The starting design is an 84-residue helical minibinder, modelled against a YbjN domain-containing protein from Candidatus Thorarchaeota. All structures and binding effects here are evaluated in silico, and none is measured.

Target sequence: MSKLDDIAALLDEIEIIYTREEAGLLMVWDTAQFDDLKVLILASPDENWIFITALFTKFSKIPQEEQHKLMYDMLVSSWKVNGVKFVITKDDYISVTAETNDTDLTGEELRTLIDNTVGACDVLATFTPGYGD

Starting design: MTKEEKVKEFREFLREIKGGNEDLDPDEATEEELLEMIEEADRIVEKLKERFGIDDPERGKNAVAAYFGNPGAAKMLKKLLFED

This is the structural model for those sequences.
């Protein structure tokens, strides 16, 4: 029984709709800024960590003169807000990530992690210059 | 722009927010409530400029939409804009 099987059972319990993908569990959310925001739940290879993540746009697509400020604002915001971080992935994506290694995760705690990720996505849209892919 | 026009425009703005804030009901909000929300929106825009140097109208509108339309975003914006 995989970690993602345990998380899927929690999603069923709290009645969140998801689909199983090859990489993880995919949710789709409508937010203040996004139609159909894709939020993915992943497990680490050693099954010790769960990640809840959403990808925005590639960092390289941000105008060069704005990149330094955006990185600074992302770092400051990661310090000030709780339960999420604003990062640049190895594939160059600006992203929001929540994570946990809690072995006794409840449905309520999972819901909080998801809400934090979804909330942070709308916050991230405030800092970004308004470009899509 | 008159207060009446500001209230009308703000109510229309709130109606267009897509997020899942079930407690947001633009049509049941009184004029007094909407004026208070406009004042809060002005403070958000002012703090966004002060703390993040962001004064672009589009990003200001996005921040206000996130604040009223997404409770999770509102919590984070309060920390970013109004707390040390």
């Amino acid at each position: 029984m995989s970690k993602l099987d345990d998380i899927a059972a929690l999603l069923d319990e709290i009645e969140i709709i998801y689909t199983r993908e090859e990489a993880g569990l995919l949710m789709v959310w409508d937010t203040a800024q996004f139609d159909d925001l894709k939020v993915l739940i992943l497990a680490s290879p050693d099954e010790n960590w769960i990640f809840i993540t959403a990808l925005f746009t590639k960092f390289s697509k941000i105008p060069q003169e704005e990149q330094h400020k955006l990185m600074y604002d992302m770092l400051v915001s990661s310090w000030k807000v709780n339960g999420v971080k604003f990062v640049i992935t190895k594939d160059d994506y600006i992203s929001v990530t929540a994570e946990t290694n809690d072995t006794d995760l409840t449905g309520e705690e999972l819901r909080t992690l998801i809400d934090n990720t979804v909330g942070a996505c709308d916050v991230l849209a405030t800092f970004t210059p308004g470009y899509g892919d | 722009m008159t207060k009446e026009e500001k209230v009308k425009e703000f109510r229309e703005f709130l109606r267009e927010i897509k997020g899942g804030n079930e407690d947001l009901d633009p049509d049941e909000a009184t004029e007094e409530e909407l004026l208070e929300m406009i004042e809060e929106a002005d403070r958000i825009v002012e703090k966004l400029k002060e703390r993040f140097g962001i004064d672009d109208p589009e990003r200001g509108k996005n921040a206000v939409a996130a604040y009223f339309g997404n409770p999770g975003a509102a919590k984070m914006l309060k920390k970013l804009l109004f707390e040390d």

The binder rests mainly on target helices. Its helix 4 lays A73, M76, L77 and L80 over a largely nonpolar patch around target V81, G119, V123 and F127. On helix 3, R59, A63 and A66 follow target F127, T126 and D122, while N62 meets target Q33. Binder L48, F52 and I54 gather around target T126 and F127, and the binder's loop residue K18 pairs with target D35.

## Design 1: L80F

Binder L80, in helix 4, sits among target S77, K80, V81 and F127. As a variant of the starting baseline, L80F is predicted to be a far weaker binder. It has no reliable bound pose, so its contacts are unknown. The site may be too tight for a rigid aromatic ring.

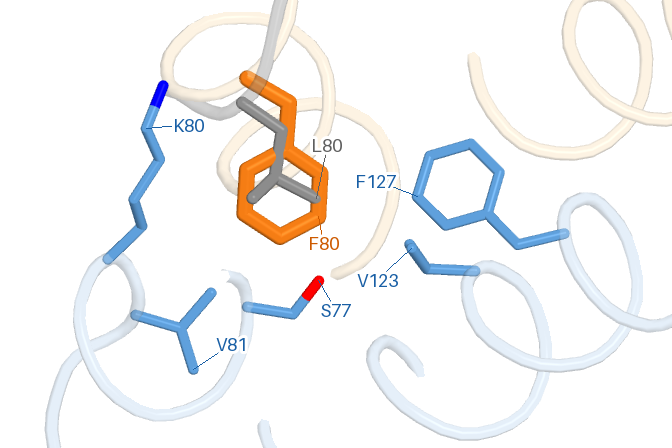
L80F, with the old side chain in gray, the new one in orange, and target S77, K80, V81, V123 and F127 in blue. Only one of the repeated predictions is pictured each time, with dashes for its possible hydrogen bonds; a bond that most other predictions lack is treated as absent in the text.

## Design 2: M76E

Binder M76 reaches from helix 4 to target V81, V84, N116, A120 and V123. The M76E variant is computed to bind much less tightly than the baseline and cannot be placed with confidence. The likely cost is burying a carboxylate in a mostly nonpolar pocket.

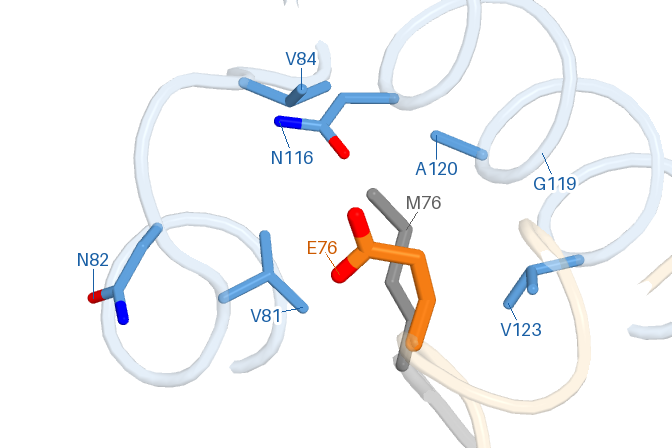
M76E with target V81, V84, N116, A120 and V123.

## Design 3: A73G

Binder A73, also in helix 4, rests against target G119. The prediction for A73G is reduced affinity. Glycine only grazes target G119 and V123, and binder M76 loses its contact with that valine. Removing the methyl probably loosens a close fit and makes the helix more flexible.

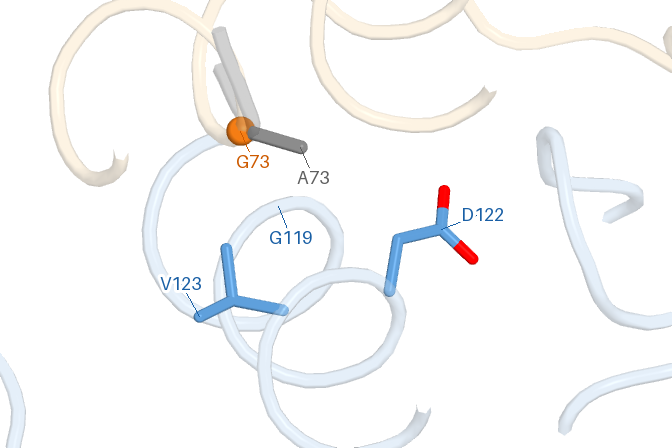
A73G opposite target G119, D122 and V123.

## Design 4: A66P

Binder A66 lies in helix 3 against target D122. The A66P variant is expected to bind far worse than the baseline. No dependable pose emerges. Proline restricts the backbone and lacks the amide hydrogen used in helical bonding, so it plausibly distorts helix 3.

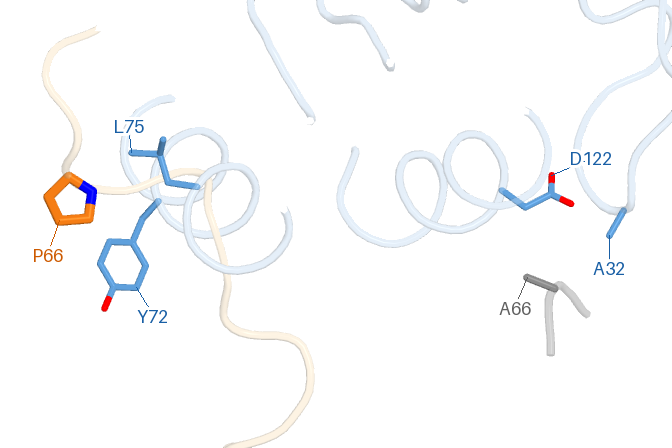
A66P laid onto the earlier design's pose, with target A32, Y72, L75 and D122.

## Design 5: R59I

Binder R59, in helix 3, lies along target T126 and hydrogen-bonds to the backbone of target F127. The R59I variant is modelled as a much weaker binder than the baseline, and its placement is uncertain. Isoleucine is shorter and has no side-chain hydrogen-bond donor, which may remove an anchor at the end of the target helix.

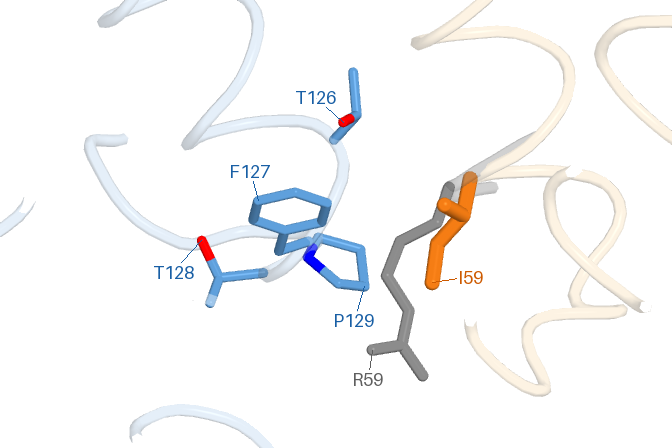
R59I near target T126, F127, T128 and P129.

## Design 6: K18M and E83K

Both edits fall in binder loops. K18 forms a salt bridge with target D35, and the backbone of E83 hydrogen-bonds to target K80. Together, K18M and E83K make a weaker predicted binder than the baseline.

M18 still touches target D35 and adds a backbone-to-backbone bond with target A32, while K83 keeps the existing bond. The lost salt bridge or the extra positive charge near target K80 could be responsible.

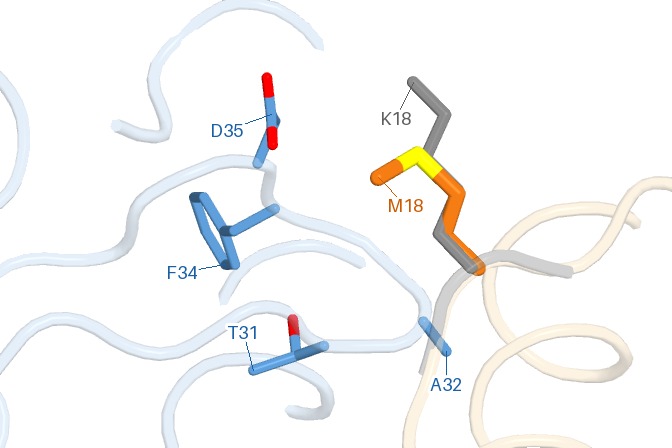
K18M beside target T31, A32, F34 and D35.

## Design 7: L80G

This edit removes the binder side chain that contacts target S77, K80, V81 and F127. The L80G variant is predicted to bind far less tightly than the baseline, with no trustworthy pose. Glycine would leave the site empty and could destabilize helix 4. Taken with L80F, this suggests a need for a nonpolar side chain of about leucine's size and shape.

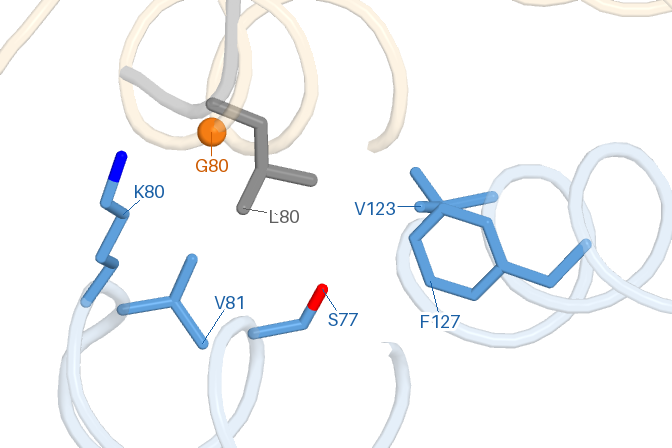
L80G among target S77, K80, V81, V123 and F127.

## Design 8: N62H

Binder N62, in helix 3, leans on target Q33 and bonds to it through its own backbone. N62H is computed to be affinity-neutral, and the baseline stays. Histidine keeps those contacts, touches target Y131, and adds hydrogen bonds to target Q33 and the Y131 backbone. These may only repay the cost of shedding water from polar groups.

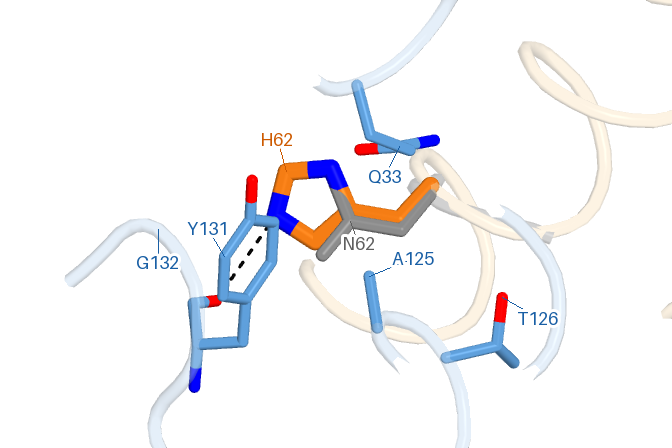
N62H with target Q33, A125, T126 and Y131.

## Design 9: K18R

This edit keeps the positive charge on the binder loop residue paired with target D35. The K18R variant is expected to bind about as well as the baseline and is not carried forward. Arginine preserves the salt bridge, touches target A32 and bonds to the backbone of target Q33. Either basic side chain seems to serve, with no evident benefit from the added contacts.

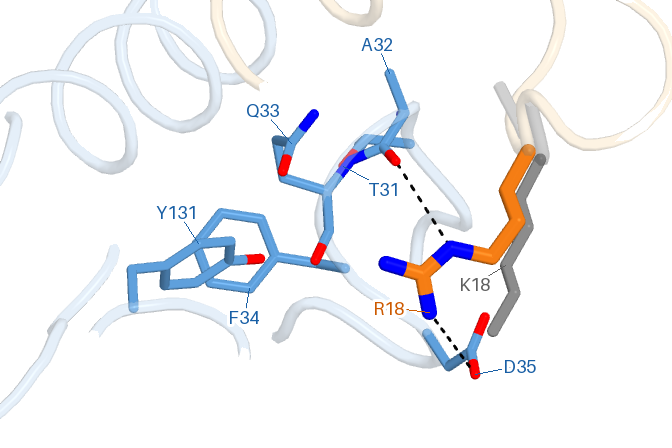
K18R beside target A32, Q33 and D35.

## Design 10: I17M and K79Y

Binder I17, in a loop, brushes target A32, while K79 in helix 4 hydrogen-bonds to target N82. The variant with I17M and K79Y is a far weaker predicted binder than the baseline.

M17 makes no lasting contact and Y79 only skims target K80 and N82, although binder K18 now reaches target A32. Losing the bond to N82 may contribute, but neither edit is tested alone.

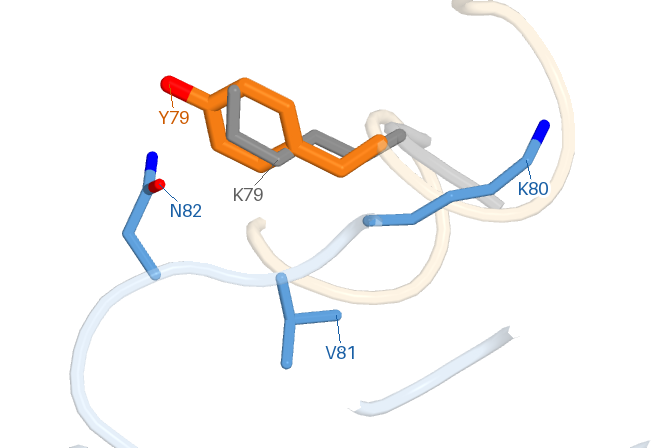
K79Y next to target K80, V81 and N82.

## Design 11: A63I

Binder A63, in helix 3, faces target T126. Applied to the baseline, A63I gives a weaker binder in the model. Isoleucine touches the same threonine, so the contacts do not explain the drop. A bulkier, beta-branched side chain may crowd this spot or suit the helix less well.

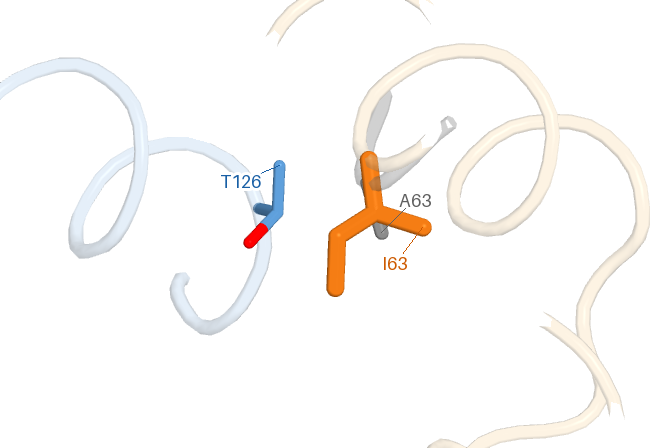
A63I facing target T126.

## Design 12: I54Q

Binder I54, in the loop after helix 2, lies against target F127. The I54Q variant is predicted to bind less tightly than the baseline. Glutamine leaves the ring and only grazes target T126. Binder L48 loses its contact with T126, while binder R59 gains a bond to the target T128 backbone. The aromatic ring probably prefers a nonpolar neighbor.

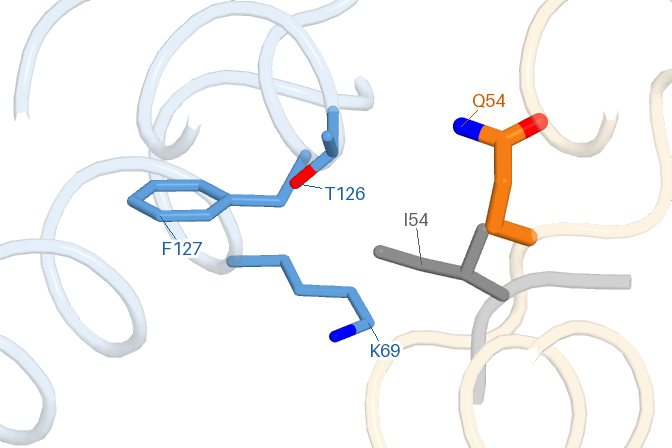
I54Q with target K69, T126 and F127.

## Design 13: F52M and N62R

Binder F52, in helix 2, touches target D73 and F127 and bonds through its backbone to target K69. Binder N62 contacts target Q33. F52M and N62R together are predicted to enhance affinity, and this design becomes the baseline.

M52 retains the contacts of phenylalanine. R62 keeps hold of target Q33, lies against target Y131 and hydrogen-bonds to the target backbone at A125, T128 and Y131. Binder R59 also settles against target F127. Arginine's reach and multiple donors plausibly suit the carbonyls exposed where the target helix ends, though its share cannot be separated from that of F52M.

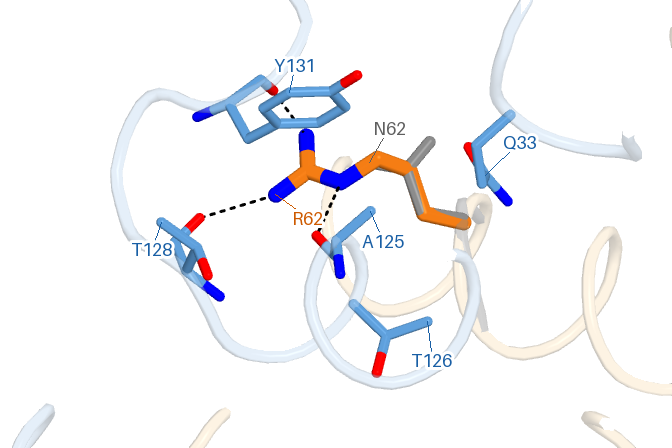
N62R with target Q33, A125, T128 and Y131.

## Design 14: G20P

Binder G20 sits in a loop, in faint contact with target D30. The G20P variant is expected to bind better than the baseline, and the edit is carried forward with F52M and N62R. Proline rests on target T31, and binder N70 gains a hydrogen bond to the target V118 backbone. The ring probably adds contact surface while stiffening the loop in a useful shape.

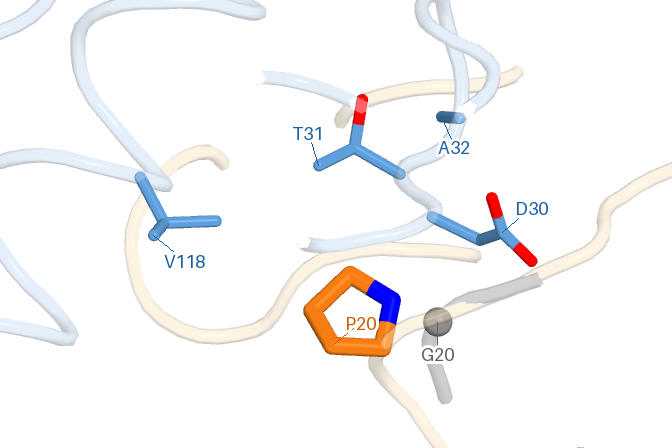
G20P near target D30, T31, A32 and V118.

## Design 15: R62N and Y67M

Both edits are in binder helix 3. R62 touches target Q33 and bonds to the target backbone at A125, T128 and Y131, whereas Y67 has no persistent target contact. The variant with R62N and Y67M is computed to be a weaker binder than the baseline.

N62 keeps its bonds to target Q33 and A125 but loses T128 and Y131, and binder R59 slips off target P129. M67 stays out of the interface. This fits a role for arginine's reach, although Y67M could also affect the binder's fold.

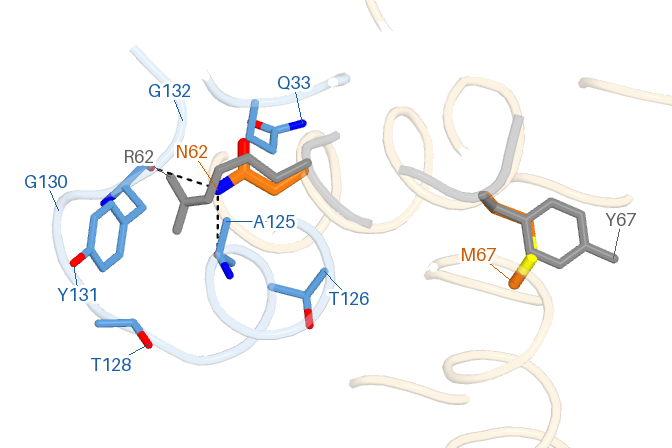
R62N and Y67M with target Q33, A125, T128 and Y131.

## Design 16: A65N

Binder A65, in helix 3, lightly touches target A32 and Q33. As a variant of the baseline, A65N is predicted to be a weaker binder. Asparagine's own contacts are just as faint, but binder I17 and G19 lose their hold on target A32, and binder N70 loses its bond to target V118. The larger side chain may nudge the neighboring loops out of place.

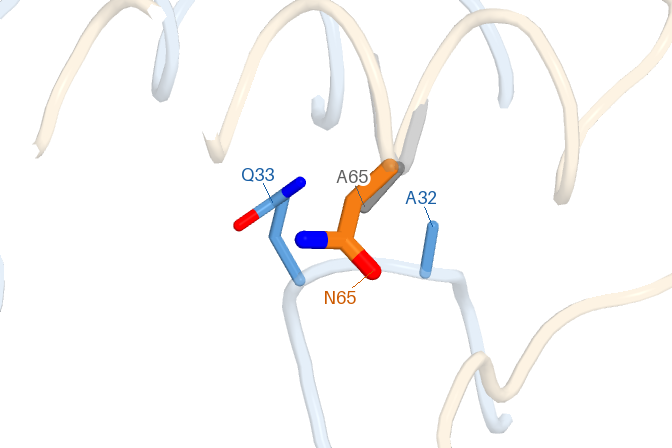
A65N beside target A32 and Q33.

## Design 17: P20N and A29L

Of these binder loop residues, P20 rests on target T31 and A29 has no stable target contact. The variant with P20N and A29L is modelled to bind less tightly than the baseline.

N20 only brushes target D30 and V118, and L29 finds no partner. Hydrogen bonds from binder G19 to target A32 and from binder R62 to target T128 disappear, as does binder R59's contact with target P129. A slacker loop is a plausible cause, but A29L may contribute.

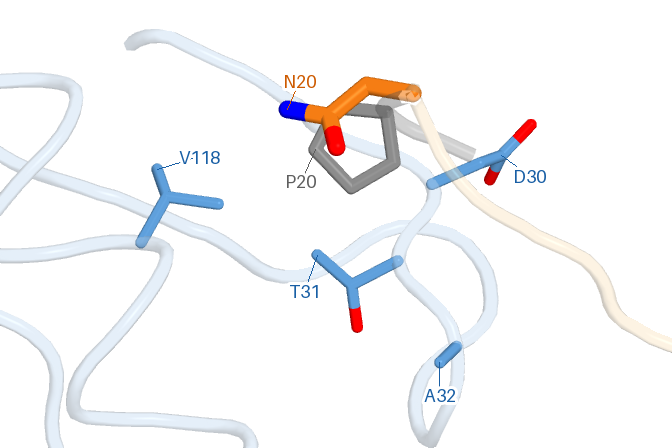
P20N near target D30, T31, A32 and V118.

## Design 18: K79R and E83K

In this baseline, binder K79 in helix 4 only skims target K80, V81 and N82, and binder E83 in the following loop grazes target K80. K79R with E83K is computed to reduce affinity.

R79 bonds to the backbone of target K80, and K83 remains peripheral. Elsewhere, binder G19, L48 and R62 lose contacts with target A32, T126 and T128, respectively. Extra positive charge beside the target lysine may shift the binder, consistent with design 6, though E83K is never isolated.

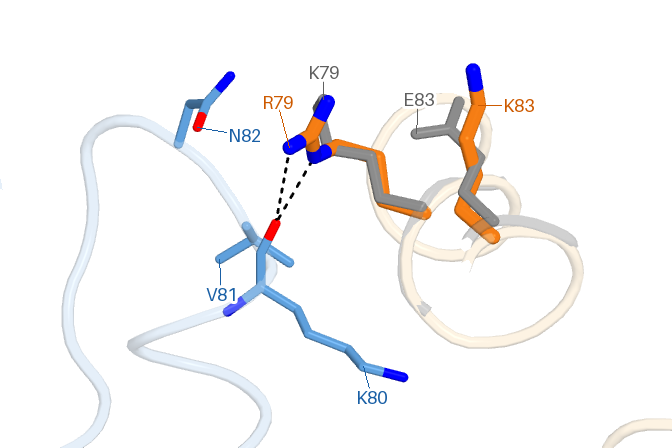
K79R and E83K with target K80, V81 and N82.

## Design 19: A73S

This edit adds a hydroxyl where binder helix 4 meets target G119. The A73S variant is predicted to bind far worse than the baseline. Serine keeps the contact and hydrogen-bonds to the G119 backbone. Binder K18, L80 and E83 gain backbone bonds, but G19, P20 and R62 lose contacts with target A32, T31 and T128, respectively. Together with A73G, this suggests a close fit suited to a methyl group.

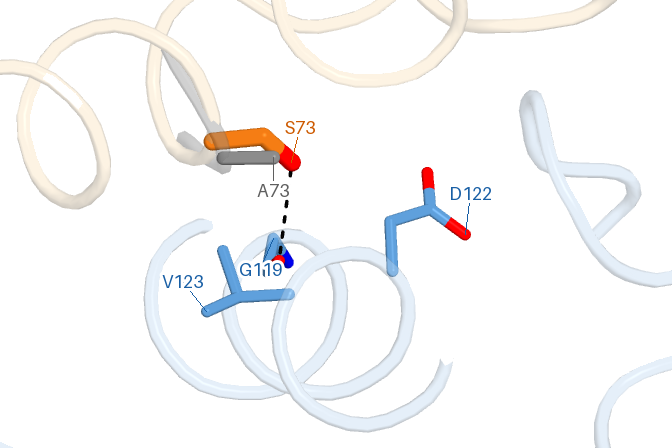
A73S opposite target G119, D122 and V123.

## The final design

The best overall is design 14, which carries G20P, F52M and N62R. It is predicted to bind far better than the starting design, and its interface is modelled with confidence.

Final sequence: MTKEEKVKEFREFLREIKGPNEDLDPDEATEEELLEMIEEADRIVEKLKERMGIDDPERGKRAVAAYFGNPGAAKMLKKLLFED

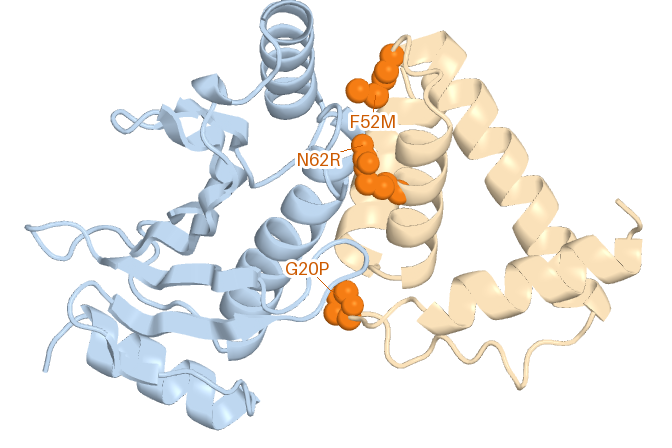
The whole final complex, with the target in pale blue, the binder in pale orange and the side chains changed by G20P, F52M and N62R as orange spheres.

## What this target wants

The predictions favor a closely fitted nonpolar face on binder helix 4: methionine at 76 in the pocket around target V81 and V123, leucine at 80 beside target F127, and alanine at 73 over target G119. Alanine is also preferred to the replacements tried at binder 63, 65 and 66, and isoleucine to glutamine at 54.

Around that core, they favor arginine at binder 59 and probably 62, bonding to the backbone where the target helix ends. Proline suits binder loop position 20, and either lysine or arginine at 18 pairs with target D35. Methionine at binder 52 is compatible, though its own benefit is unknown.

The predictions argue against burying a charge at binder 76, resizing 73 or 80, putting proline in helix 3 at 66 and, more tentatively, adding positive charge near target K80. They also discourage trading the fit of the core for an extra hydrogen bond.